Scientist: The target is a patatin-like phospholipase family protein from Actinomycetota. Its site mixes nonpolar helix and loop surfaces with arginines and backbone polar groups, so how does a binder cover the greasy parts while satisfying the polar ones?

The target sequence is: MGSSPSSDPLGTVAFVLGGGGLRGAAEVGMVKALAEAEIHPDMVVGTSIGSINGAIIASGPLDQMALKLVGMWEELTQSGVLREGAFSRMANVVRHRTHLHTNHSMRKLLIDWLPCSTFEELEVPFQCSAACVETSSEWWFDSGSLIDALLSSCAVPGLLPPVEVDGRHFIDGGVVNSIPISRALELGATTIYVLHVGNIDAPLRVPRNAWDVAFVAFEISRRHRFHRDMENLPEGVTIHVLPTGLDPHAKFNDPSKLRYNHSRSITRGIERAYVESAEYLRNVTPA

The starting 82-residue minibinder is: MDDEYDELDREVMKAFRKFLKNPDDEKLLRNFIRAYRKLLRYVFPGASKAYDEQFLKPFKKAMRQFGKVILRRRRRRRRRRR

Folding the sequences together gives this model.
């Protein structure tokens, strides 16, 4: 006799963690709310920064992993890598550094943060996406080196070079599947908690430079795919999109949000995502 | 300061503004993608061919969606002025 779905009223539970740069910090607050509600995943699926959050979530108890995520996010914001103004000029500076050193410091941070170095050591099954150059397709890492997979999933064009693993080259999974609901469905999830959709309805500022054009265009494409996926869910599947806690009036690509203390802004974002997600979960998870 | 990067960025943005004037014109979209490819090849010369399939192809699709959003907004503004 295989496992009985009747013994778990939620069925097979997946956490789906999407990409999105600074918005990935909201996922910490969402995880805290899920842990408080005693909702535990049977699987975790992540893309880009959501893959790093997802791997940490899959490594141990959710409340302890949320604390590790806070520390990770504070270090990322202190580095200045996520500043948008520096992002456009940084493409030239990062190119010179990434020919020599870019993945080295990210690799060291991941080694320090993750309790596990392989997928097999994780407490919860975990997969992360990347775009495989050689096969021209989305690629799902589910075994072997966790660090190499996470670096591959986060190799954002314009910031980081492609990552080579076993003779293949990978770039950030957000270009092929930014919010991987479809993968969780393929893996048999019947209840899906989507962490970090961003503010899908937020207005977009007119792009200011070439990289901003790409971010706006992919955000529009991501919103379009998300709405289509939600309209075409299979019968018997429940999806919970956790509220982000983001300011509903803030624009997706507003540069004024990037010039202030990112650590304090990240902390407030985590707290707001937690409060709103906890309220959401109380309303949709009856006793 | 990288003068060639800034020039390539300006060329991309010029092509983008032309695309915005006629967002359903596939020639303008191809011209924009061509300008963008030049920028990518300058920034990532060792990986530029690899990016054509995995970045530029989905980016072109995303730009078509962007164009549809622009046209839909212009249609709504036109109806409100009537």
């Amino acid at each position: 006799m295989g496992s009985s779905p009747s013994s778990d009223p939620l069925g097979t539970v997946a956490f789906v963690l999407g990409g999105g740069g600074l918005r990935g910090a909201a996922e910490v607050g969402m995880v805290k709310a899920l842990a408080e509600a005693e909702i535990h995943p049977d699987m975790v699926v992540g893309t880009s920064i959501g893959s790093i959050n997802g791997a940490i979530i899959a490594s141990g108890p959710l409340d302890q992993m949320a604390l590790k995520l806070v520390g990770m996010w504070e270090e990322l914001t202190q580095s200045g890598v996520l500043r948008e103004g520096a992002f456009s000029r940084m493409a030239n500076v990062v190119r010179h550094r990434t020919h020599l050193h870019t993945n080295h410091s990210m690799r060291k941070l991941l080694i320090d943060w993750l309790p596990c170095s392989t997928f097999e050591e994780l407490e919860v099954p975990f997969q992360c996406s990347a775009a495989c150059v050689e096969t021209s397709s989305e690629w799902w890492f589910d075994s072997g080196s966790l660090i190499d997979a996470l670096l591959s999933s986060c190799a954002v064009p314009g910031l980081l070079p492609p990552v080579e693993v076993d003779g293949r080259h990978f770039i950030d999974g957000g270009v092929v599947n930014s919010i991987p609901i479809s993968r969780a469905l393929e893996l048999g999830a019947t209840t899906i908690y989507v962490l970090h959709v961003g503010n899908i309805d937020a207005p977009l500022r007119v792009p200011r430079n070439a990289w901003d054009v790409a971010f706006v265009a992919f955000e529009i494409s991501r919103r379009h795919r998300f709405h289509r996926d939600m309209e075409n869910l299979p019968e018997g599947v429940t999806i919970h999109v956790l509220p982000t806690g983001l300011d509903p009036h803030a624009k997706f690509n507003d540069p004024s949000k990037l010039r202030y203390n990112h650590s304090r802004s990240i902390t407030r974002g985590i707290e707001r995502a937690y409060v709103e997600s906890a309220e959401y979960l109380r309303n949709v998870t009856p006793a | 300061m990288d003068d060639e990067y800034d020039e390539l960025d300006r060329e991309v943005m010029k092509a983008f503004r032309k695309f915005l004037k006629n967002p359903d014109d596939e020639k303008l979209l191809r011209n924009f993608i061509r300008a963008y490819r030049k920028l990518l090849r300058y920034v990532f010369p060792g990986a530029s061919k690899a990016y054509d399939e995995q970045f530029l192809k989905p980016f072109k699709k995303a730009m078509r969606q962007f164009g549809k959003v622009i046209l839909r907004r212009r249609r709504r503004r036109r109806r409100r002025r009537r």

Colleague: We can compare each variant with the parent sequence, meaning the best design so far. All structures and outcomes here are computed, and none has been measured. Every residue we discuss above number 82 is the target's; the rest are the binder's.

Scientist: Can the Y5L variant, in the binder's first helix, out-bind the parent sequence?

Colleague: No, it is predicted to tie. Tyr5 hydrogen-bonds to target Trp211, whereas leucine rests against target Val94. The nonpolar contact may offset the lost bond, and Tyr5 stays.

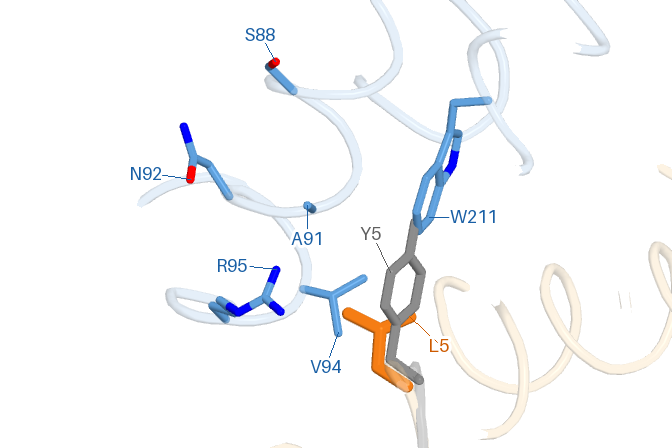
Y5L near target Val94 and Trp211, with the old side chain gray, the new one orange and target residues blue. The close-ups each come from a single predicted structure, whose polar contacts are dashed; only those that persist from model to model count as bonds in the text.

Scientist: How would V43P in the second helix, with A50W in the third, change engagement with the target?

Colleague: It greatly weakens predicted engagement. Trp50 reaches target Val133, Pro162 and His169, where alanine only grazes Val133, but Pro43 loses valine's faint contact with Trp211. Proline may disturb the helix, though the two effects cannot be separated.

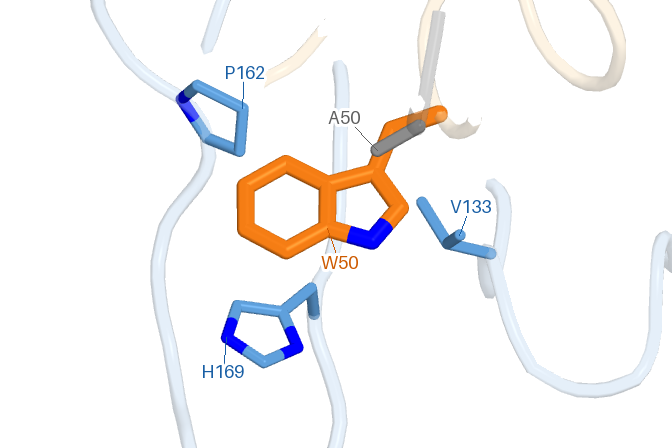
A50W beside target Val133, Pro162 and His169.

Scientist: Can you tell me whether P58H, in the third helix, damages the interface?

Colleague: No, binding is expected to hold. Pro58 skims target Val175 and Phe218, while histidine settles against Val176 and Phe218. Binder Gln54 loses some packing, perhaps cancelling the gain, and the parent sequence stands.

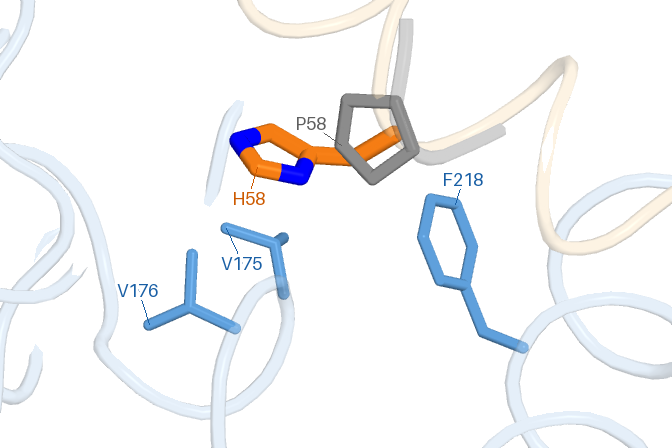
P58H with target Val175, Val176 and Phe218.

Scientist: Does the M1E variant bind more tightly than the parent sequence?

Colleague: No, about as tightly in the model, so Met1 remains. Neither methionine nor glutamate at this chain end makes lasting contact with the target, which probably explains the indifference.

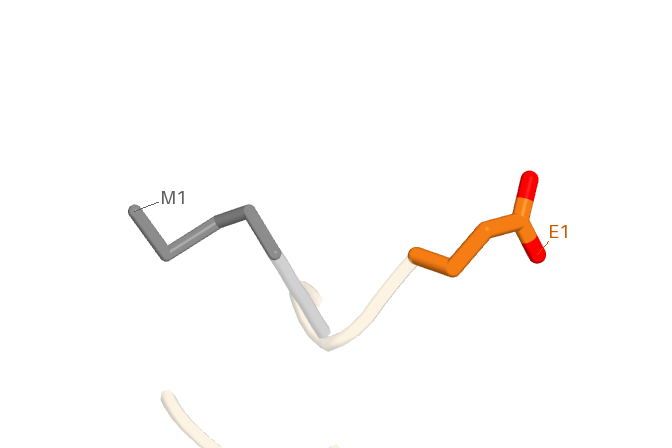
M1E, with the old binder laid onto the new pose and no target residue close enough to draw.

Scientist: If Y5T and the third-helix mutation Q65S were adopted, would they be worth keeping?

Colleague: No, predicted binding declines. Tyr5 gives up its hydrogen bond to target Trp211, and Gln65 its contact with target His224. Both replacements seem too short to reach a partner, and either could be responsible.

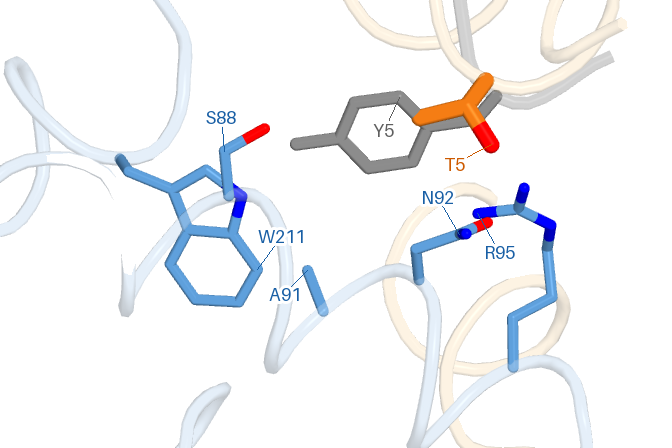
Y5T near target Ala91, Arg95 and Trp211.

Scientist: Can a variant with F59Y and F66M, both in the third helix, out-bind the parent sequence?

Colleague: No, it is predicted to fall far short. Phe59 lies across target Val213, Ala214, Ala217 and Phe218, and tyrosine keeps only the alanines. Met66 retains target Val216 and Ile220 but loses Pro207 and Ala217. This nonpolar face may dislike the added hydroxyl, miss the ring at 66, or both.

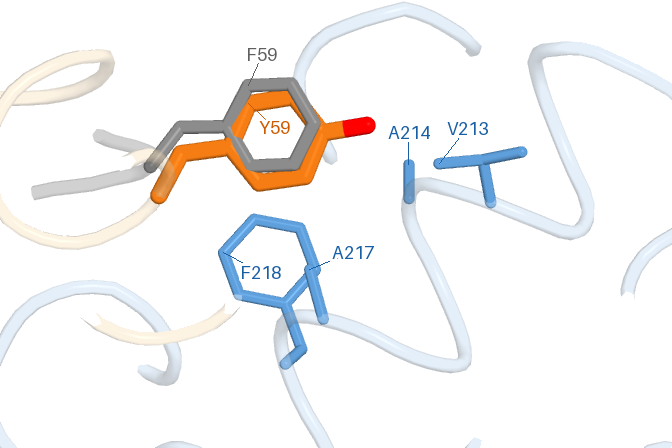
F59Y against target Val213, Ala214, Ala217 and Phe218.

Scientist: How would L40F, in the second helix, change engagement?

Colleague: It weakens computed engagement. Leu40 sits against target Trp211, while phenylalanine loses that contact and only brushes Pro157. Binder Val43 and Phe44 gain contacts without making up the difference, suggesting that the larger ring fits poorly.

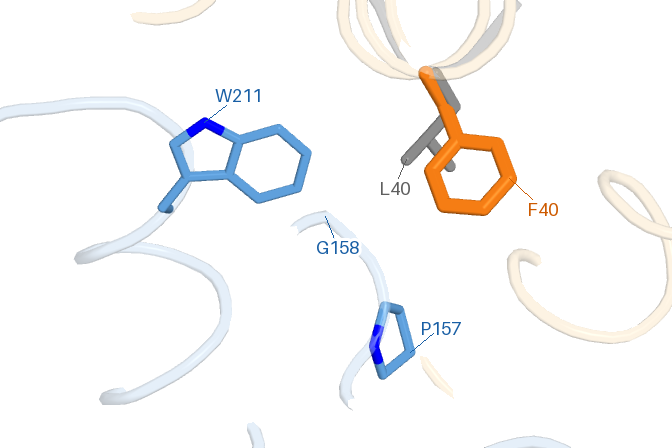
L40F with target Pro157, Gly158 and Trp211.

Scientist: Does Y36K, in the same helix, damage the interface?

Colleague: Yes, predicted binding suffers badly. Tyr36 covers target Ala210 and Trp211 and hydrogen-bonds to the Ala210 backbone. The variant cannot be placed reliably, so its contacts are unknown, but a charge would plausibly be costly in that nonpolar spot.

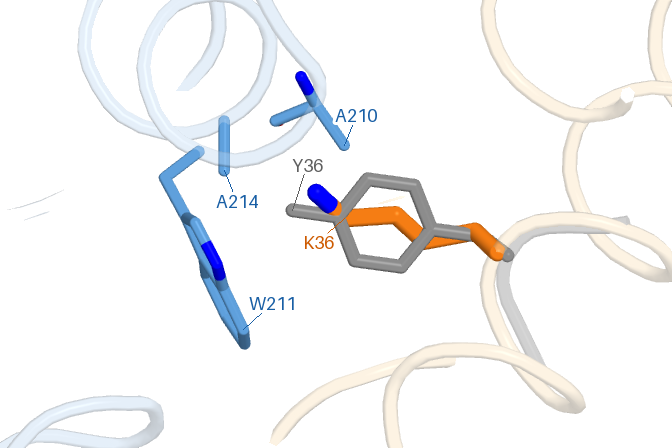
Y36K laid onto the earlier design's pose, near target Ala210, Trp211 and Ala214.

Scientist: With F16L in the first helix and A62T in the third, does the binder hold on more tightly?

Colleague: No, far less tightly, by prediction. Phe16 normally meets target Pro207 and Val213, and Ala62 meets Ala217 and Phe218. There is no trustworthy arrangement for the variant, so lost reach at 16 and crowding at 62 are only possibilities.

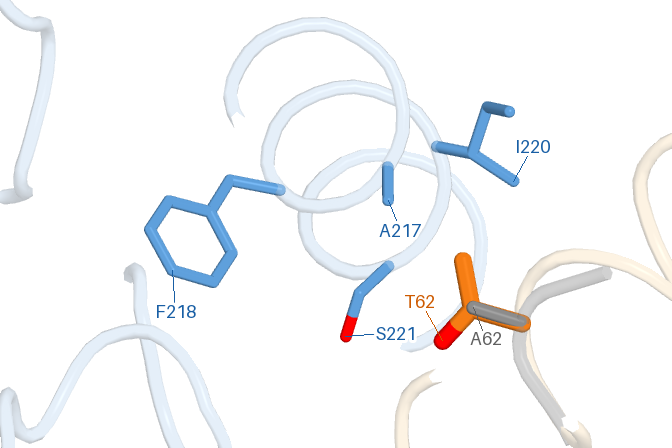
A62T near target Ala217, Phe218, Ile220 and Ser221.

Scientist: Would Y36F together with P58H be worth keeping?

Colleague: Yes, predicted binding improves, and both enter the parent sequence. Phe36 gives up the backbone hydrogen bond but keeps target Ala210 and Trp211 and adds Ala214. His58 presses against target Val175, Val176 and Phe218, a patch proline hardly reaches. Since P58H alone ties, removing the hydroxyl seems to matter, either by itself or in partnership with histidine.

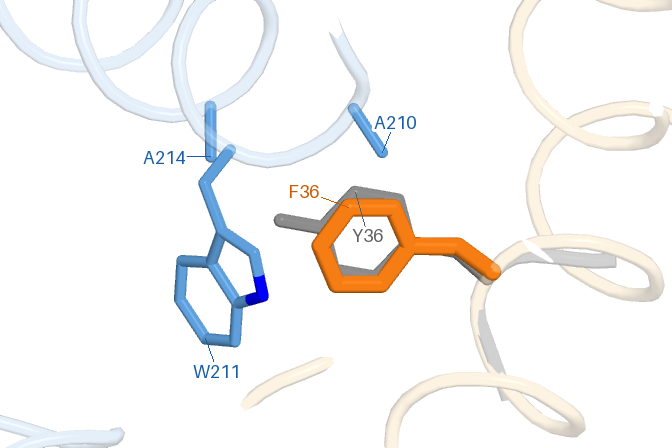
Y36F beside target Ala210, Trp211 and Ala214.

Scientist: Can a variant with D9Y in the first helix and V69I in the third out-bind this parent sequence?

Colleague: No, it falls far short in the prediction, with no dependable placement. Asp9 contacts target Asn209 and hydrogen-bonds to the Ala210 backbone, while Val69 only grazes Ile220. Losing the aspartate's anchor is a plausible cause, but neither mutation appears alone.

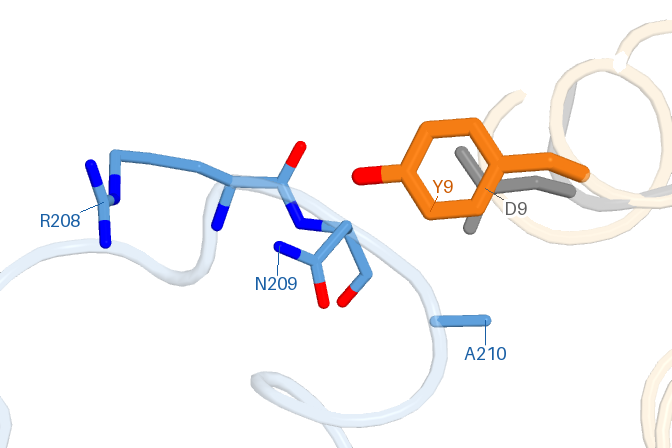
D9Y laid onto the earlier design's pose, near target Arg208, Asn209 and Ala210.

Scientist: How would Y5L change engagement in the current parent sequence?

Colleague: Here it weakens modelled engagement. Tyr5 now leans on target Val94 and Arg95, and leucine keeps only Val94. The earlier exchange of contacts becomes a simple loss, which may be why the same mutation fares differently.

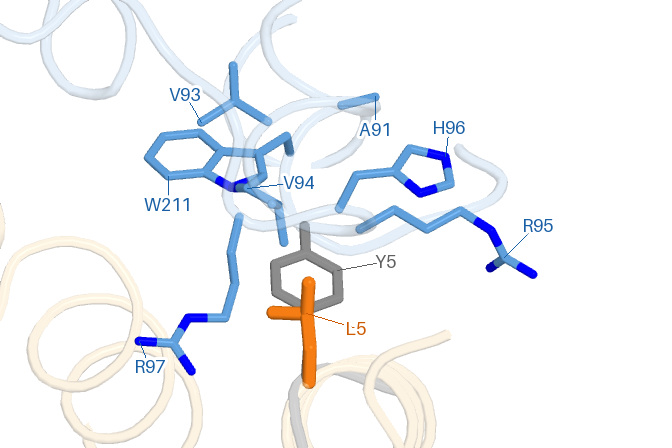
Y5L with target Val94, Arg95 and Trp211.

Scientist: Can you tell me whether Y5F, with F32M in the second helix, damages the interface?

Colleague: Yes, binding is expected to suffer. Phe5 keeps target Arg95 but loses Val94, and Met32 gives up phenylalanine's contact with target Val213. Both losses reduce nonpolar coverage, so neither can be singled out.

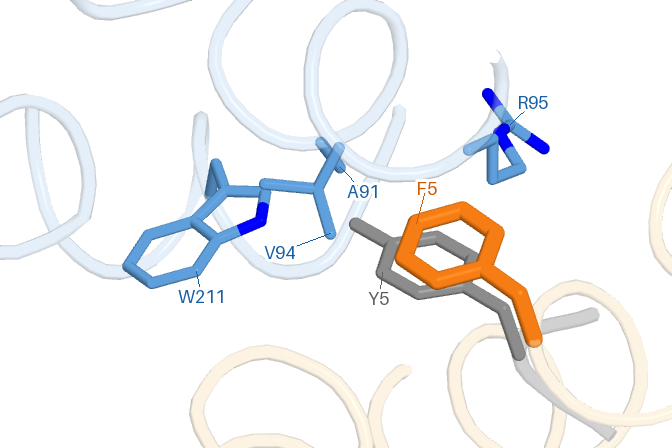
Y5F near target Val94, Arg95 and Trp211.

Scientist: Does the Q54A variant, in the third helix, bind more tightly than the parent sequence?

Colleague: Yes, more tightly in the prediction, and Ala54 is carried forward. Glutamine's hydrogen bond to the backbone of target Cys132 disappears, but alanine still meets Val133 and Ser136. Binder Tyr51 gains Val133, Lys57 gains Ser136, and Tyr42 hydrogen-bonds to target Arg97. A smaller side chain may let the binder seat better.

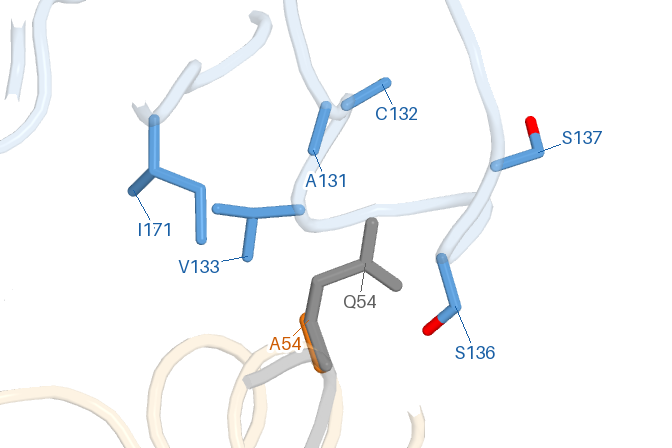
Q54A beside target Cys132, Val133 and Ser136.

Scientist: If V43I were adopted, would it be worth keeping?

Colleague: Not especially; computed binding barely changes, so Val43 stays. Both side chains touch target Val94, and isoleucine also reaches Trp211. However, binder Phe44 loses Trp211, while Asp2 and Tyr42 lose polar links to target Arg97, which may balance the gain.

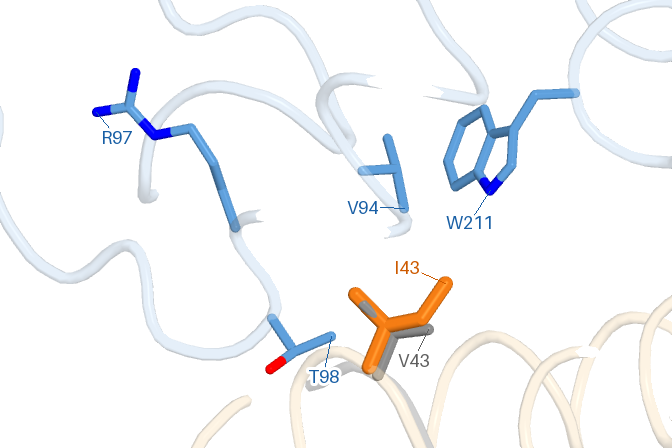
V43I with target Val94, Arg97 and Trp211.

Scientist: Can the Q65R variant out-bind the parent sequence?

Colleague: No, the prediction is a tie, and Gln65 remains. Glutamine lies against target Ile220 and His224. Arginine keeps His224 and adds a hydrogen bond to it but leaves Ile220, apparently an even trade.

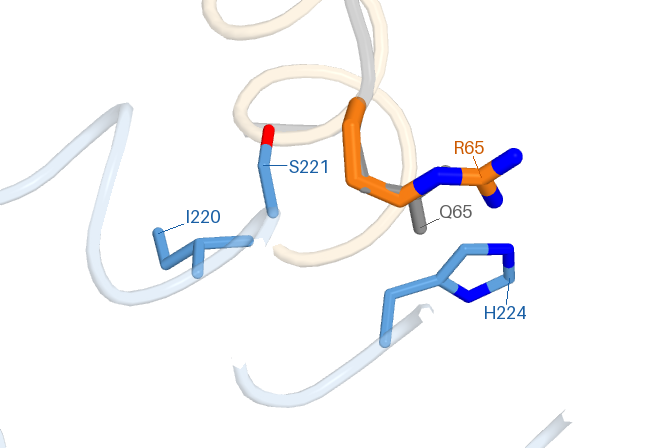
Q65R near target Ile220, Ser221 and His224.

Scientist: Which design comes out best overall?

Colleague: The one carrying Y36F, Q54A and P58H, which is predicted to bind far better than the start, with a confidently modelled interface.

Its sequence is: MDDEYDELDREVMKAFRKFLKNPDDEKLLRNFIRAFRKLLRYVFPGASKAYDEAFLKHFKKAMRQFGKVILRRRRRRRRRRR

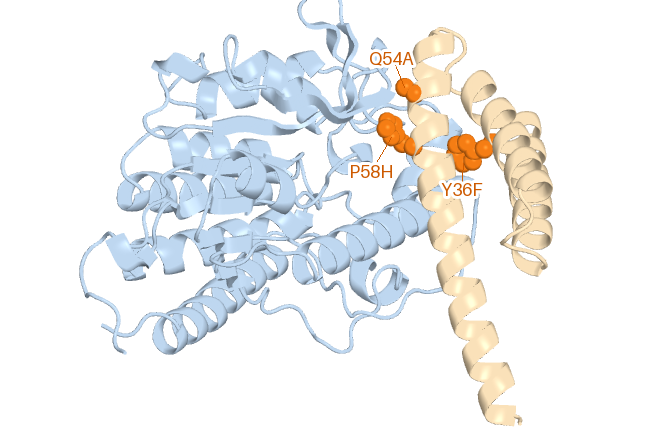
The whole final complex, with the target pale blue, the binder pale orange and the side chains changed by Y36F, Q54A and P58H as orange spheres.

Scientist: So what does this target want from a binder?

Colleague: The predictions favor closely fitted nonpolar coverage of the target from Pro207 to Ile220. Binder phenylalanines at 16, 32, 36, 55, 59 and 66 supply much of it, with Met13, Met63 and a small Ala62, although several of these are never varied alone. They also favor compact Ala54 against target Val133 and Ser136 and, alongside Phe36, His58 against Val175 and Val176.

Around that core, the favored design keeps Tyr5 on target Val94 and Arg95, Asp9 bonded to the Ala210 backbone, and Asp2, Asp6 and Tyr42 engaging the target's arginines. Glu1, Ile43 and Arg65 are each tolerated without benefit.

The predictions disfavor lysine at 36, phenylalanine at 40 and, once Phe36 and His58 are present, leucine at 5. Paired mutations add less certain warnings against proline in the second helix and against replacing Asp9 or the core phenylalanines. Fit appears to matter more than simply adding hydrogen bonds, since both predicted improvements give one up at a mutated position.